# Variants of a minibinder against the acyl-CoA thioester hydrolase YbgC

The surface of YbgC covered by the binder consisted of an exposed β-strand edge, a neighbouring helical face and the loops around them. The starting design, a minibinder of 86 residues, paired its first strand with that edge and laid its first helix against the adjoining, largely hydrophobic patch.

Target sequence: MSQPTSAESTLSVRVYYEDTDAGGVVFYANYLKFFERARTEWLRGLGVDQSRLAREDKRLFVVQGLDMAYRRPARLDDLLTIRSRVTRLGRASIHFAQRAERDGELLAEGQIQVCCVDSERMRPAGLPDFLRALLEFTQE

Starting binder sequence: EHVNYLKVIIEGLERASKKYPSDNKQTEFYVSLRLGSDKDGDPYFRIVLPDGDKTVIAIANIPRNRKTGKIKITFDITKEPKKKKQ

The two are predicted to dock like this:
């Protein structure tokens, strides 16, 4: 199994009212939305269209597990940098390390296990060969 | 019928936070989540503390009706944790 090498990607996210509670602080679970957008945009940047993958290859990605640490709050109108990298590539899984920062300050971080599944049975299925090759290539 | 697992996870965390409140403004906290399958093969998420997954604070279930194919998401919020002695 190849060792992952980080090609860290970033996504900028502005905190809007919809992301906050009545106190003007990002509700902690909404970091999962930011992280999911960042993973989606990372794949898109590699030429991977998840809608097409689901439709043509019958493959979806689902979160299999995650560990999150919430360190400091984000507030309305903060501009966050979401940083993402692959830490492990398995037969049917992709492991990500992701973090949200504000001006270099760590606000939240997570380890996210993503599993490739057959969209009809929702059971683990191997990464399509083209995708595995692409992901392994990006680790060079 | 398709289910956005991320939305289920977020809702499960929201419901758990109402019963197990945290002060995100001043206190660091940690949460883990694990996908499993029930006896019928339907997915569920356990939302746990990072204590080796010993403390389950919520379960989000995603059962599929075998006749209609419809999915009815349910949440089991566990009993309140015992208060710490001061």
């Amino acid at each position: 199994m190849s060792q992952p090498t980080s090609a860290e990607s970033t996504l900028s996210v502005r905190v809007y009212y919809e992301d906050t509670d009545a106190g003007g602080v990002v509700f902690y679970a909404n970091y999962l939305k930011f992280f999911e957008r960042a993973r989606t945009e990372w794949l898109r940047g590699l030429g991977v269209d998840q809608s097409r993958l689901a439709r043509e290859d019958k493959r979806l990605f689902v979160v299999q597990g995650l560990d999150m640490a919430y360190r400091r709050p984000a507030r309305l109108d903060d501009l966050l940098t979401i940083r993402s990298r692959v830490t492990r590539l398995g037969r049917a899984s992709i492991h990500f390390a992701q973090r949200a920062e504000r001006d270099g300050e760590l606000l939240a971080e997570g380890q996210i296990q993503v599993c490739c599944v057959d969209s009809e049975r929702m059971r683990p299925a191997g990464l399509p060969d083209f995708l595995r090759a692409l992901l392994e290539f990006t680790q060079e | 019928e398709h289910v956005n697992y991320l939305k289920v996870i977020i809702e499960g965390l929201e419901r758990a936070s109402k019963k197990y409140p945290s002060d995100n403004k001043q206190t660091e906290f940690y949460v883990s989540l694990r996908l499993g399958s029930d006896k019928d093969g339907d997915p569920y998420f356990r939302i746990v503390l990072p204590d080796g997954d010993k403390t389950v604070i919520a379960i989000a279930n995603i059962p599929r009706n075998r006749k209609t194919g419809k999915i009815k998401i349910t949440f089991d919020i566990t009993k309140e944790p015992k208060k710490k002695k001061q």

All structures and effects on binding were computed by prediction, and none was measured. Each candidate was compared with its parent, the best design up to that point.

(1) The first candidate changed isoleucine 9 to lysine and isoleucine 10 to tyrosine in the binder's first helix, together with glutamate 28 to tyrosine in a loop, and predicted binding was greatly reduced. In the parent, the isoleucines had rested against target Val63, Leu32 and Lys33, while the glutamate formed a salt bridge with target Arg71. The candidate could not be placed reliably on the target, so its contacts were unknown. Burying a charge and losing the salt bridge were plausible costs, but the mutations were not separated. The starting design remained the parent.

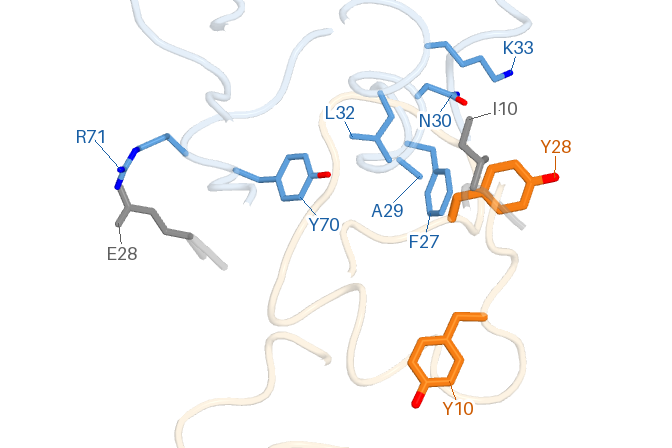
Isoleucine 10 to tyrosine and glutamate 28 to tyrosine, overlaid on the parent's pose, with old side chains in gray, new ones in orange and target residues, including Leu32, Lys33 and Arg71, in blue. Each close-up shows one of several predicted models, with close polar atoms joined by dashes; a bond that most other predictions lack is treated as absent in the text.

(2) Mutating leucine 33 to valine, in the first strand, greatly improved predicted binding. Both residues made a backbone hydrogen bond with target Leu66 and lay against it, and the only added contact was between binder Ser32 and target Asp67. Valine is β-branched and favors an extended backbone, so it may have steadied the paired strand, although the contacts alone did not explain so large an effect. The mutation was carried forward.

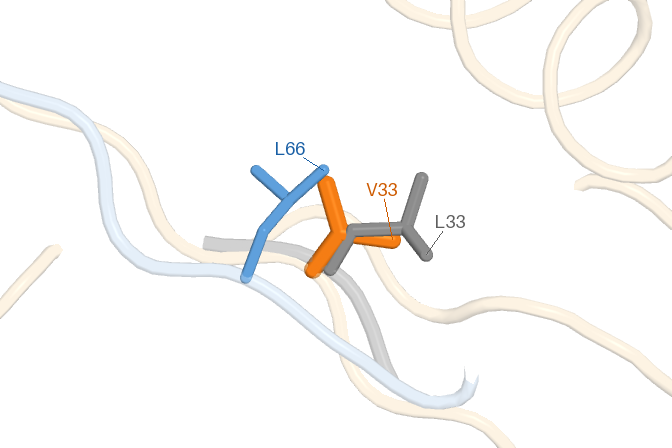
Leucine 33 to valine, beside target Leu66.

(3) With tyrosine 30 changed to lysine in the same strand, predicted binding improved by a wide margin. Lysine kept the contact with target Ala69 but gave up the tyrosine's hydrogen bond to target Arg71. Elsewhere, the hydrogen bond to target Tyr28 passed from the backbone of binder Leu13 to binder Ser17, binder Val31 settled against target Tyr70, and binder Ser32 lost its hydrogen bond to target Asp67. These shifts suggested a small reseating of the binder without clearly accounting for the gain. This candidate became the parent.

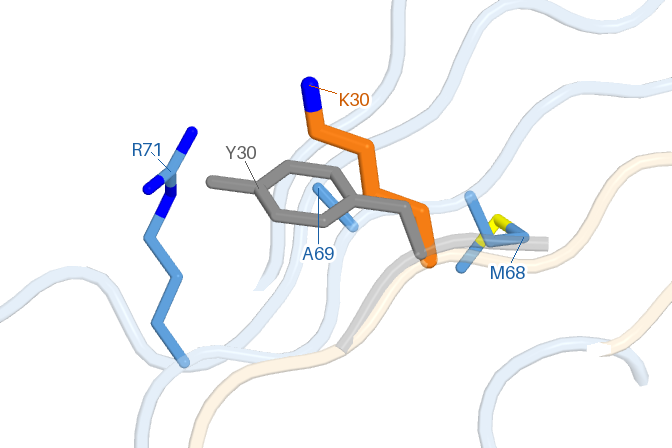
Tyrosine 30 to lysine, with target Met68, Ala69 and Arg71.

(4) The next candidate combined threonine 27 to isoleucine and proline 63 to leucine, both in loops, with valine 31 to isoleucine in the first strand. Predicted binding was essentially unchanged. Binder Ile31 kept valine's backbone bond to target Met68 and its contact with Tyr70, and also pressed against target Tyr28, Leu66 and Met68. Binder position 27 still only grazed the target, position 63 made no lasting contact, and Tyr5 met target Met122. The extra packing brought no net advantage, and the parent was retained.

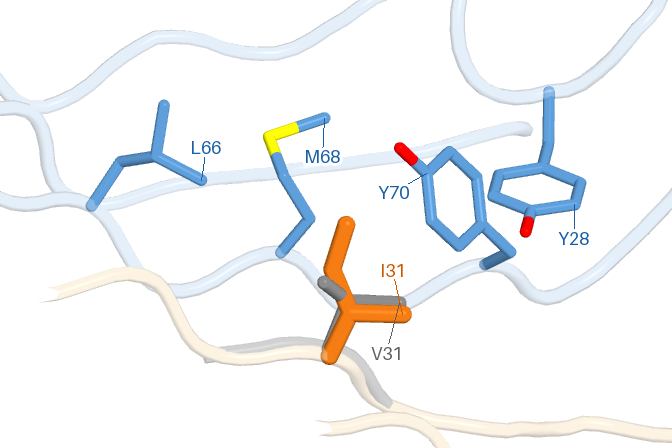
Valine 31 to isoleucine in the combined candidate, among target Tyr28, Leu66, Met68 and Tyr70.

(5) Made alone, valine 31 to isoleucine left predicted binding about where it had been. The additional methyl group extended the side chain's reach from target Tyr70 to Leu66 and Met68, with strand pairing intact. This hydrophobic site evidently had room for isoleucine, but valine appeared to serve as well, and the mutation was not kept.

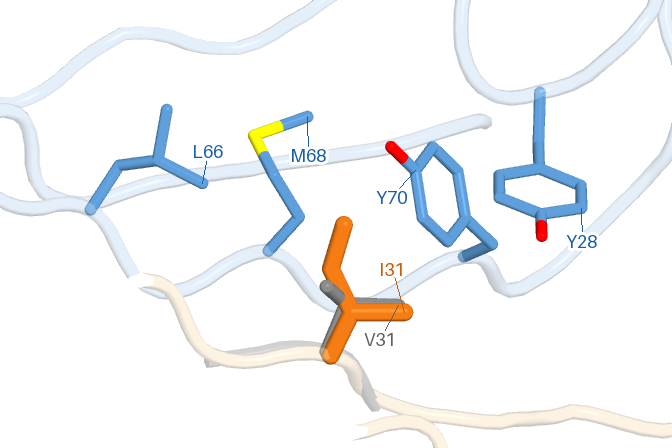
Valine 31 to isoleucine alone, with target Tyr28, Leu66, Met68 and Tyr70.

(6) Shortening glutamate 28 to aspartate, in the loop before the first strand, had no appreciable effect on predicted binding. In this parent the glutamate merely leaned on target Arg71, whereas aspartate formed a salt bridge with it. Ion pairs near solvent often contribute little because both partners must shed water, which may have applied here. Glutamate stayed.

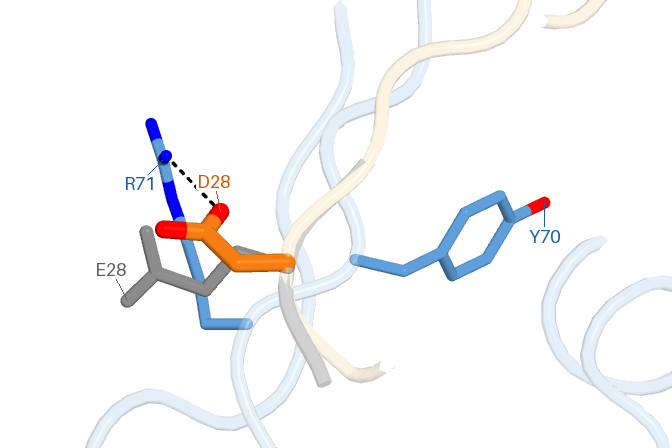
Glutamate 28 to aspartate, near target Tyr70 and Arg71.

(7) When arginine 34 was mutated to lysine in the first strand, predicted binding held steady. Arginine had hydrogen-bonded to the backbone of target Leu66 and formed a salt bridge with target Asp67, while lysine only brushed target Gln64 and Gly65. Binder Ser32 regained its hydrogen bond to target Asp67, so either that bond compensated or the arginine's contacts had been worth little. The parent was kept.

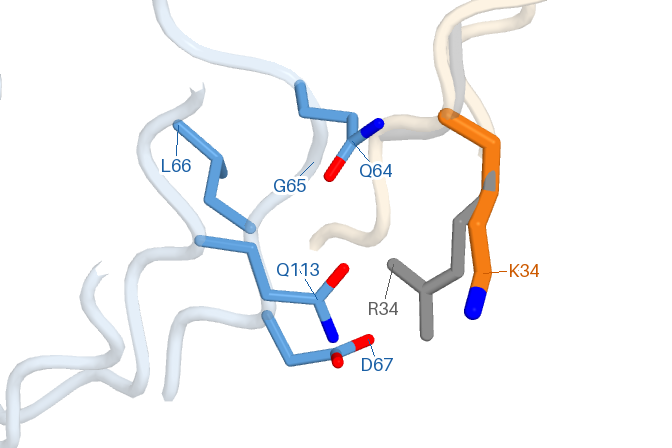
Arginine 34 to lysine, alongside target Gln64, Gly65, Leu66 and Asp67.

(8) Histidine 2 to proline, in the loop at the binder's amino terminus, made little difference to predicted binding. Histidine had scarcely reached target Met122. Proline sat against both Leu60 and Met122 of the target, and binder Tyr5 also engaged that methionine. These nonpolar contacts were perhaps too peripheral to matter, and the mutation was set aside.

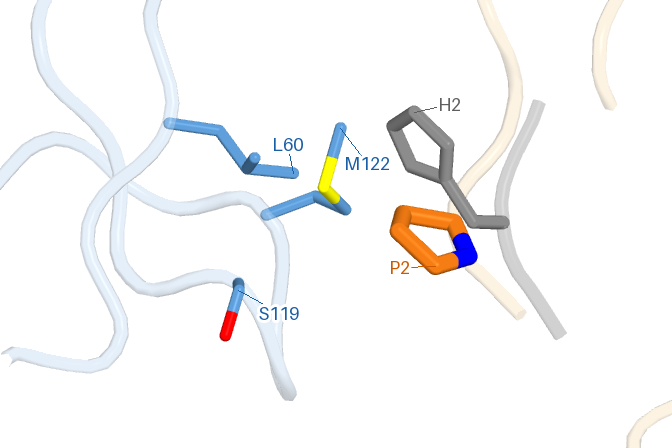
Histidine 2 to proline, with target Leu60, Ser119 and Met122.

(9) Aspartate 23 to isoleucine, in the second helix, was combined with valine 31 to isoleucine and serine 37 to tyrosine in the first strand, and predicted binding improved. Where aspartate had made no stable contact, binder Ile23 lay against target Tyr28, and the backbone of binder Leu13 recovered its hydrogen bond to the same tyrosine. Binder Ile31 added packing against target Met68, while position 37 had no persistent contact before or after. Since Ile31 alone had been neutral, hydrophobic cover for the target's aromatic ring was an attractive explanation, but no candidate isolated it. All three mutations passed into the new parent.

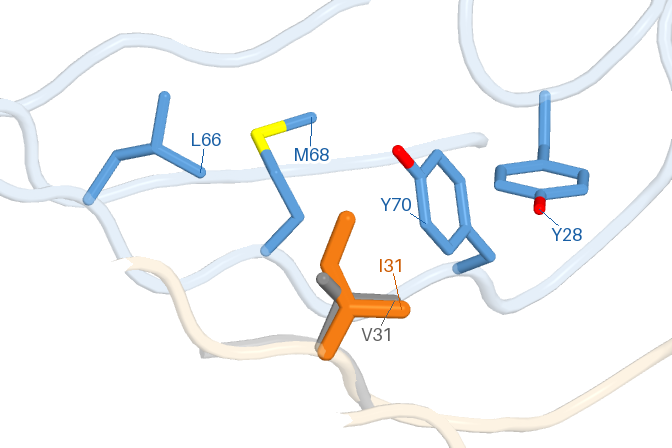
Valine 31 to isoleucine in this candidate, surrounded by target Tyr28, Leu66, Met68 and Tyr70.

(10) Changing valine 33 to tyrosine in the paired strand reduced predicted binding. Tyrosine preserved valine's contacts with target Leu66, spread across target Val63, Gln64 and Gly65, and hydrogen-bonded to the backbone of that Val63. Binder Ile9, however, lost its hold on target Val63. The ring seemed to have gained its contacts at the expense of the binder's helix, and valine was retained.

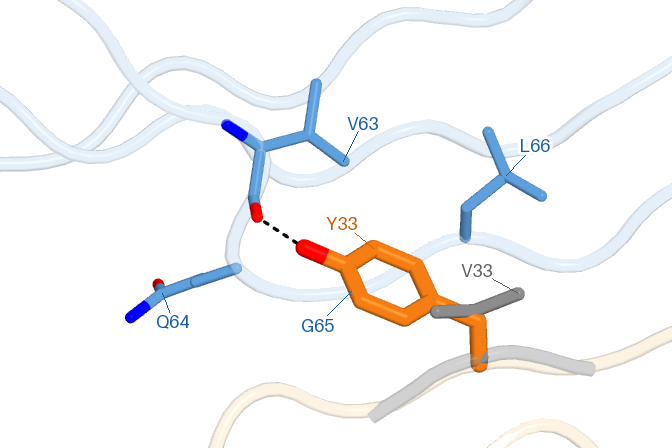
Valine 33 to tyrosine, along target Val63, Gln64, Gly65 and Leu66.

(11) For valine 33 to tryptophan, predicted binding was also reduced. The indole reached beyond target Leu66 to Val63 and Gly65, and the backbone pairing survived. Although binder Ser32 gained a contact with target Asp67, binder Ile9, Ile10 and Leu49 parted from target Val63, Leu32 and Tyr28, respectively. Together with the leucine and tyrosine results, this suggested that bulk at position 33 hindered close seating of the binder. The parent stood.

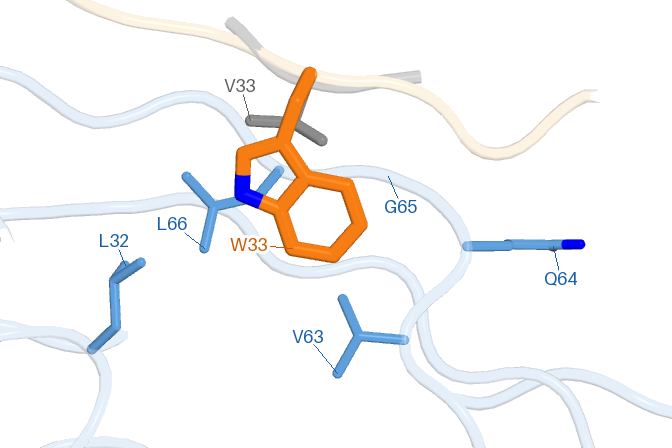
Valine 33 to tryptophan, with target Leu32, Val63, Gly65 and Leu66.

(12) Isoleucine 9 to leucine, in the first helix, gave predicted binding comparable to the parent's. The side chain moved from target Val63 to target Leu32, from which binder Leu6 and Ile10 both withdrew. Hydrophobic contact thus appeared to be redistributed with no net benefit, and isoleucine was kept.

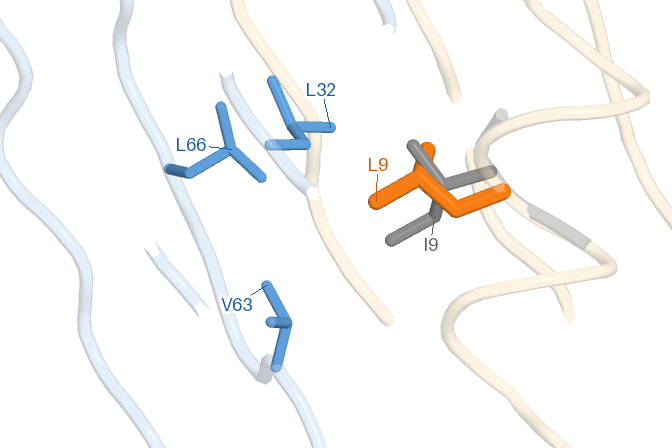
Isoleucine 9 to leucine, near target Leu32, Val63 and Leu66.

(13) After leucine 35 was mutated to glutamine in the first strand, predicted binding was effectively unchanged. Either residue lay against target Gln64 and paired with its backbone, and the candidate added contacts from binder His2 to target Leu60 and from binder Phe45 to target Gln64. Tolerance of a polar side chain suggested that this position worked mainly through its backbone. The mutation was not carried forward.

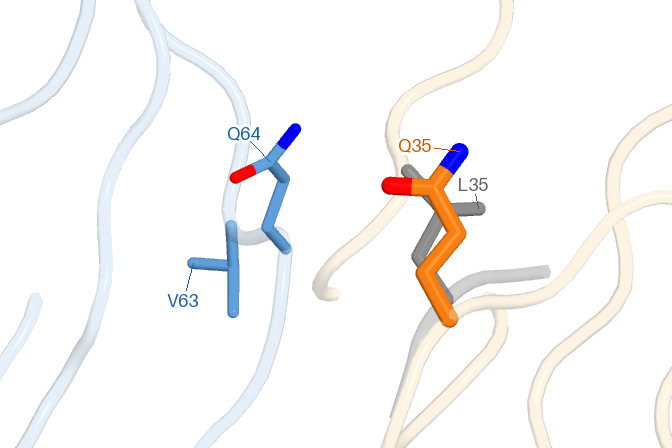
Leucine 35 to glutamine, beside target Val63 and Gln64.

(14) The candidate with isoleucine 31 changed to methionine roughly matched the parent in predicted binding. The longer, flexible side chain maintained the contacts with target Met68 and Tyr70 and extended to target Leu32 and Leu66. Its wider reach may have been offset by the cost of ordering it, or by the loss of β-branching within the strand. Isoleucine remained.

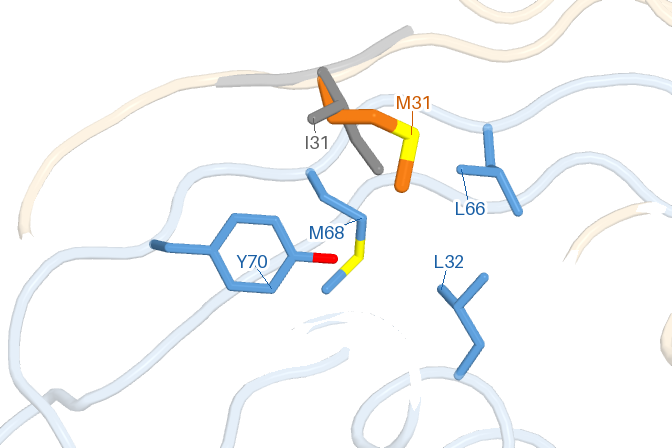
Isoleucine 31 to methionine, among target Leu32, Leu66, Met68 and Tyr70.

(15) Mutation of isoleucine 31 to leucine reduced predicted binding. Leucine still touched target Tyr70 and bonded to the backbone of target Met68, but no longer nestled against that methionine. Target Tyr28 lost both its hydrogen bond with binder Leu13 and its contact with binder Leu49. New links from binder His2 to target Leu60 and binder Ser32 to target Asp67 apparently did not compensate. Shape probably mattered, as leucine has neither the β-branch of valine and isoleucine nor the reach of methionine. The parent was retained.

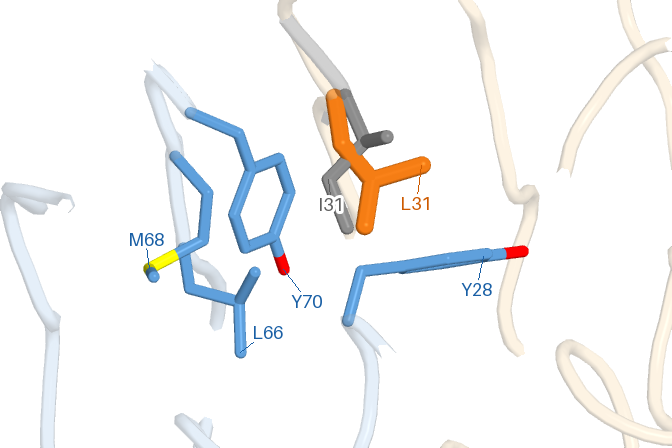
Isoleucine 31 to leucine, with target Tyr28, Leu66, Met68 and Tyr70.

(16) Enlarging isoleucine 10 to tryptophan in the first helix left predicted binding much the same. Tryptophan kept the contact with target Lys33, exchanged target Leu32 for Phe27 and Ala29, and hydrogen-bonded to target Asn30. The site seemed open enough to accept a large ring without rewarding it, and the mutation was not adopted.

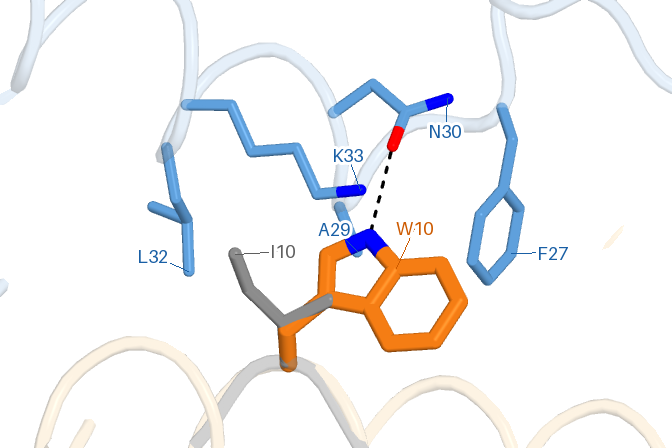
Isoleucine 10 to tryptophan, with target Phe27, Ala29, Asn30, Leu32 and Lys33.

The best design overall was candidate 9, whose predicted binding was greatly improved over the start and whose interface was modelled with confidence. It carried aspartate 23 to isoleucine, tyrosine 30 to lysine, valine 31 to isoleucine, leucine 33 to valine and serine 37 to tyrosine.

Final binder sequence: EHVNYLKVIIEGLERASKKYPSINKQTEFKISVRLGYDKDGDPYFRIVLPDGDKTVIAIANIPRNRKTGKIKITFDITKEPKKKKQ

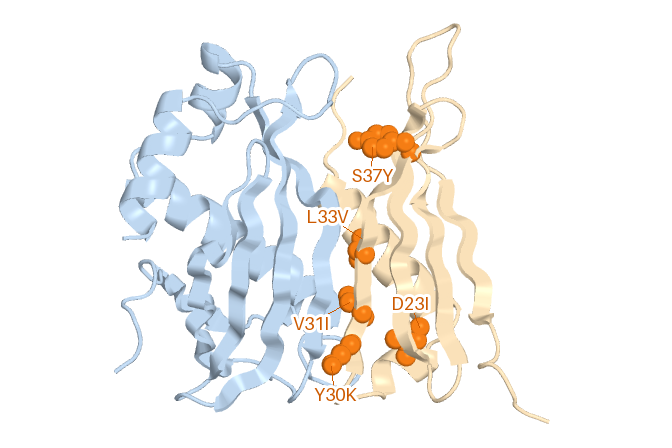
The whole final complex, with the target in pale blue, the binder in pale orange and the side chains that differ from the start as orange spheres.

Taken together, the predictions favored a binder that extended the target's sheet, with binder Phe29, Ile31, Val33 and Leu35 pairing through their backbones with target Tyr70, Met68, Leu66 and Gln64. Along this strand, compact valine was preferred at position 33 over leucine, tyrosine and tryptophan, and lysine was preferred over tyrosine at position 30. Position 31 accepted valine, isoleucine or methionine, while leucine was disfavored.

Beside the strand, the favored design placed nonpolar residues at binder positions 6, 9 and 10 against target Leu32 and Val63, and surrounded target Tyr28 with binder Leu13, Ile23, Phe29, Leu49 and a hydrogen-bonding Ser17. The predictions argued against bulk that displaced this packing and, less certainly, against a charge at position 9. Added salt bridges or contacts at the rim made little difference, so a close fit of strand and helix together appeared to matter more than the reach of any one side chain.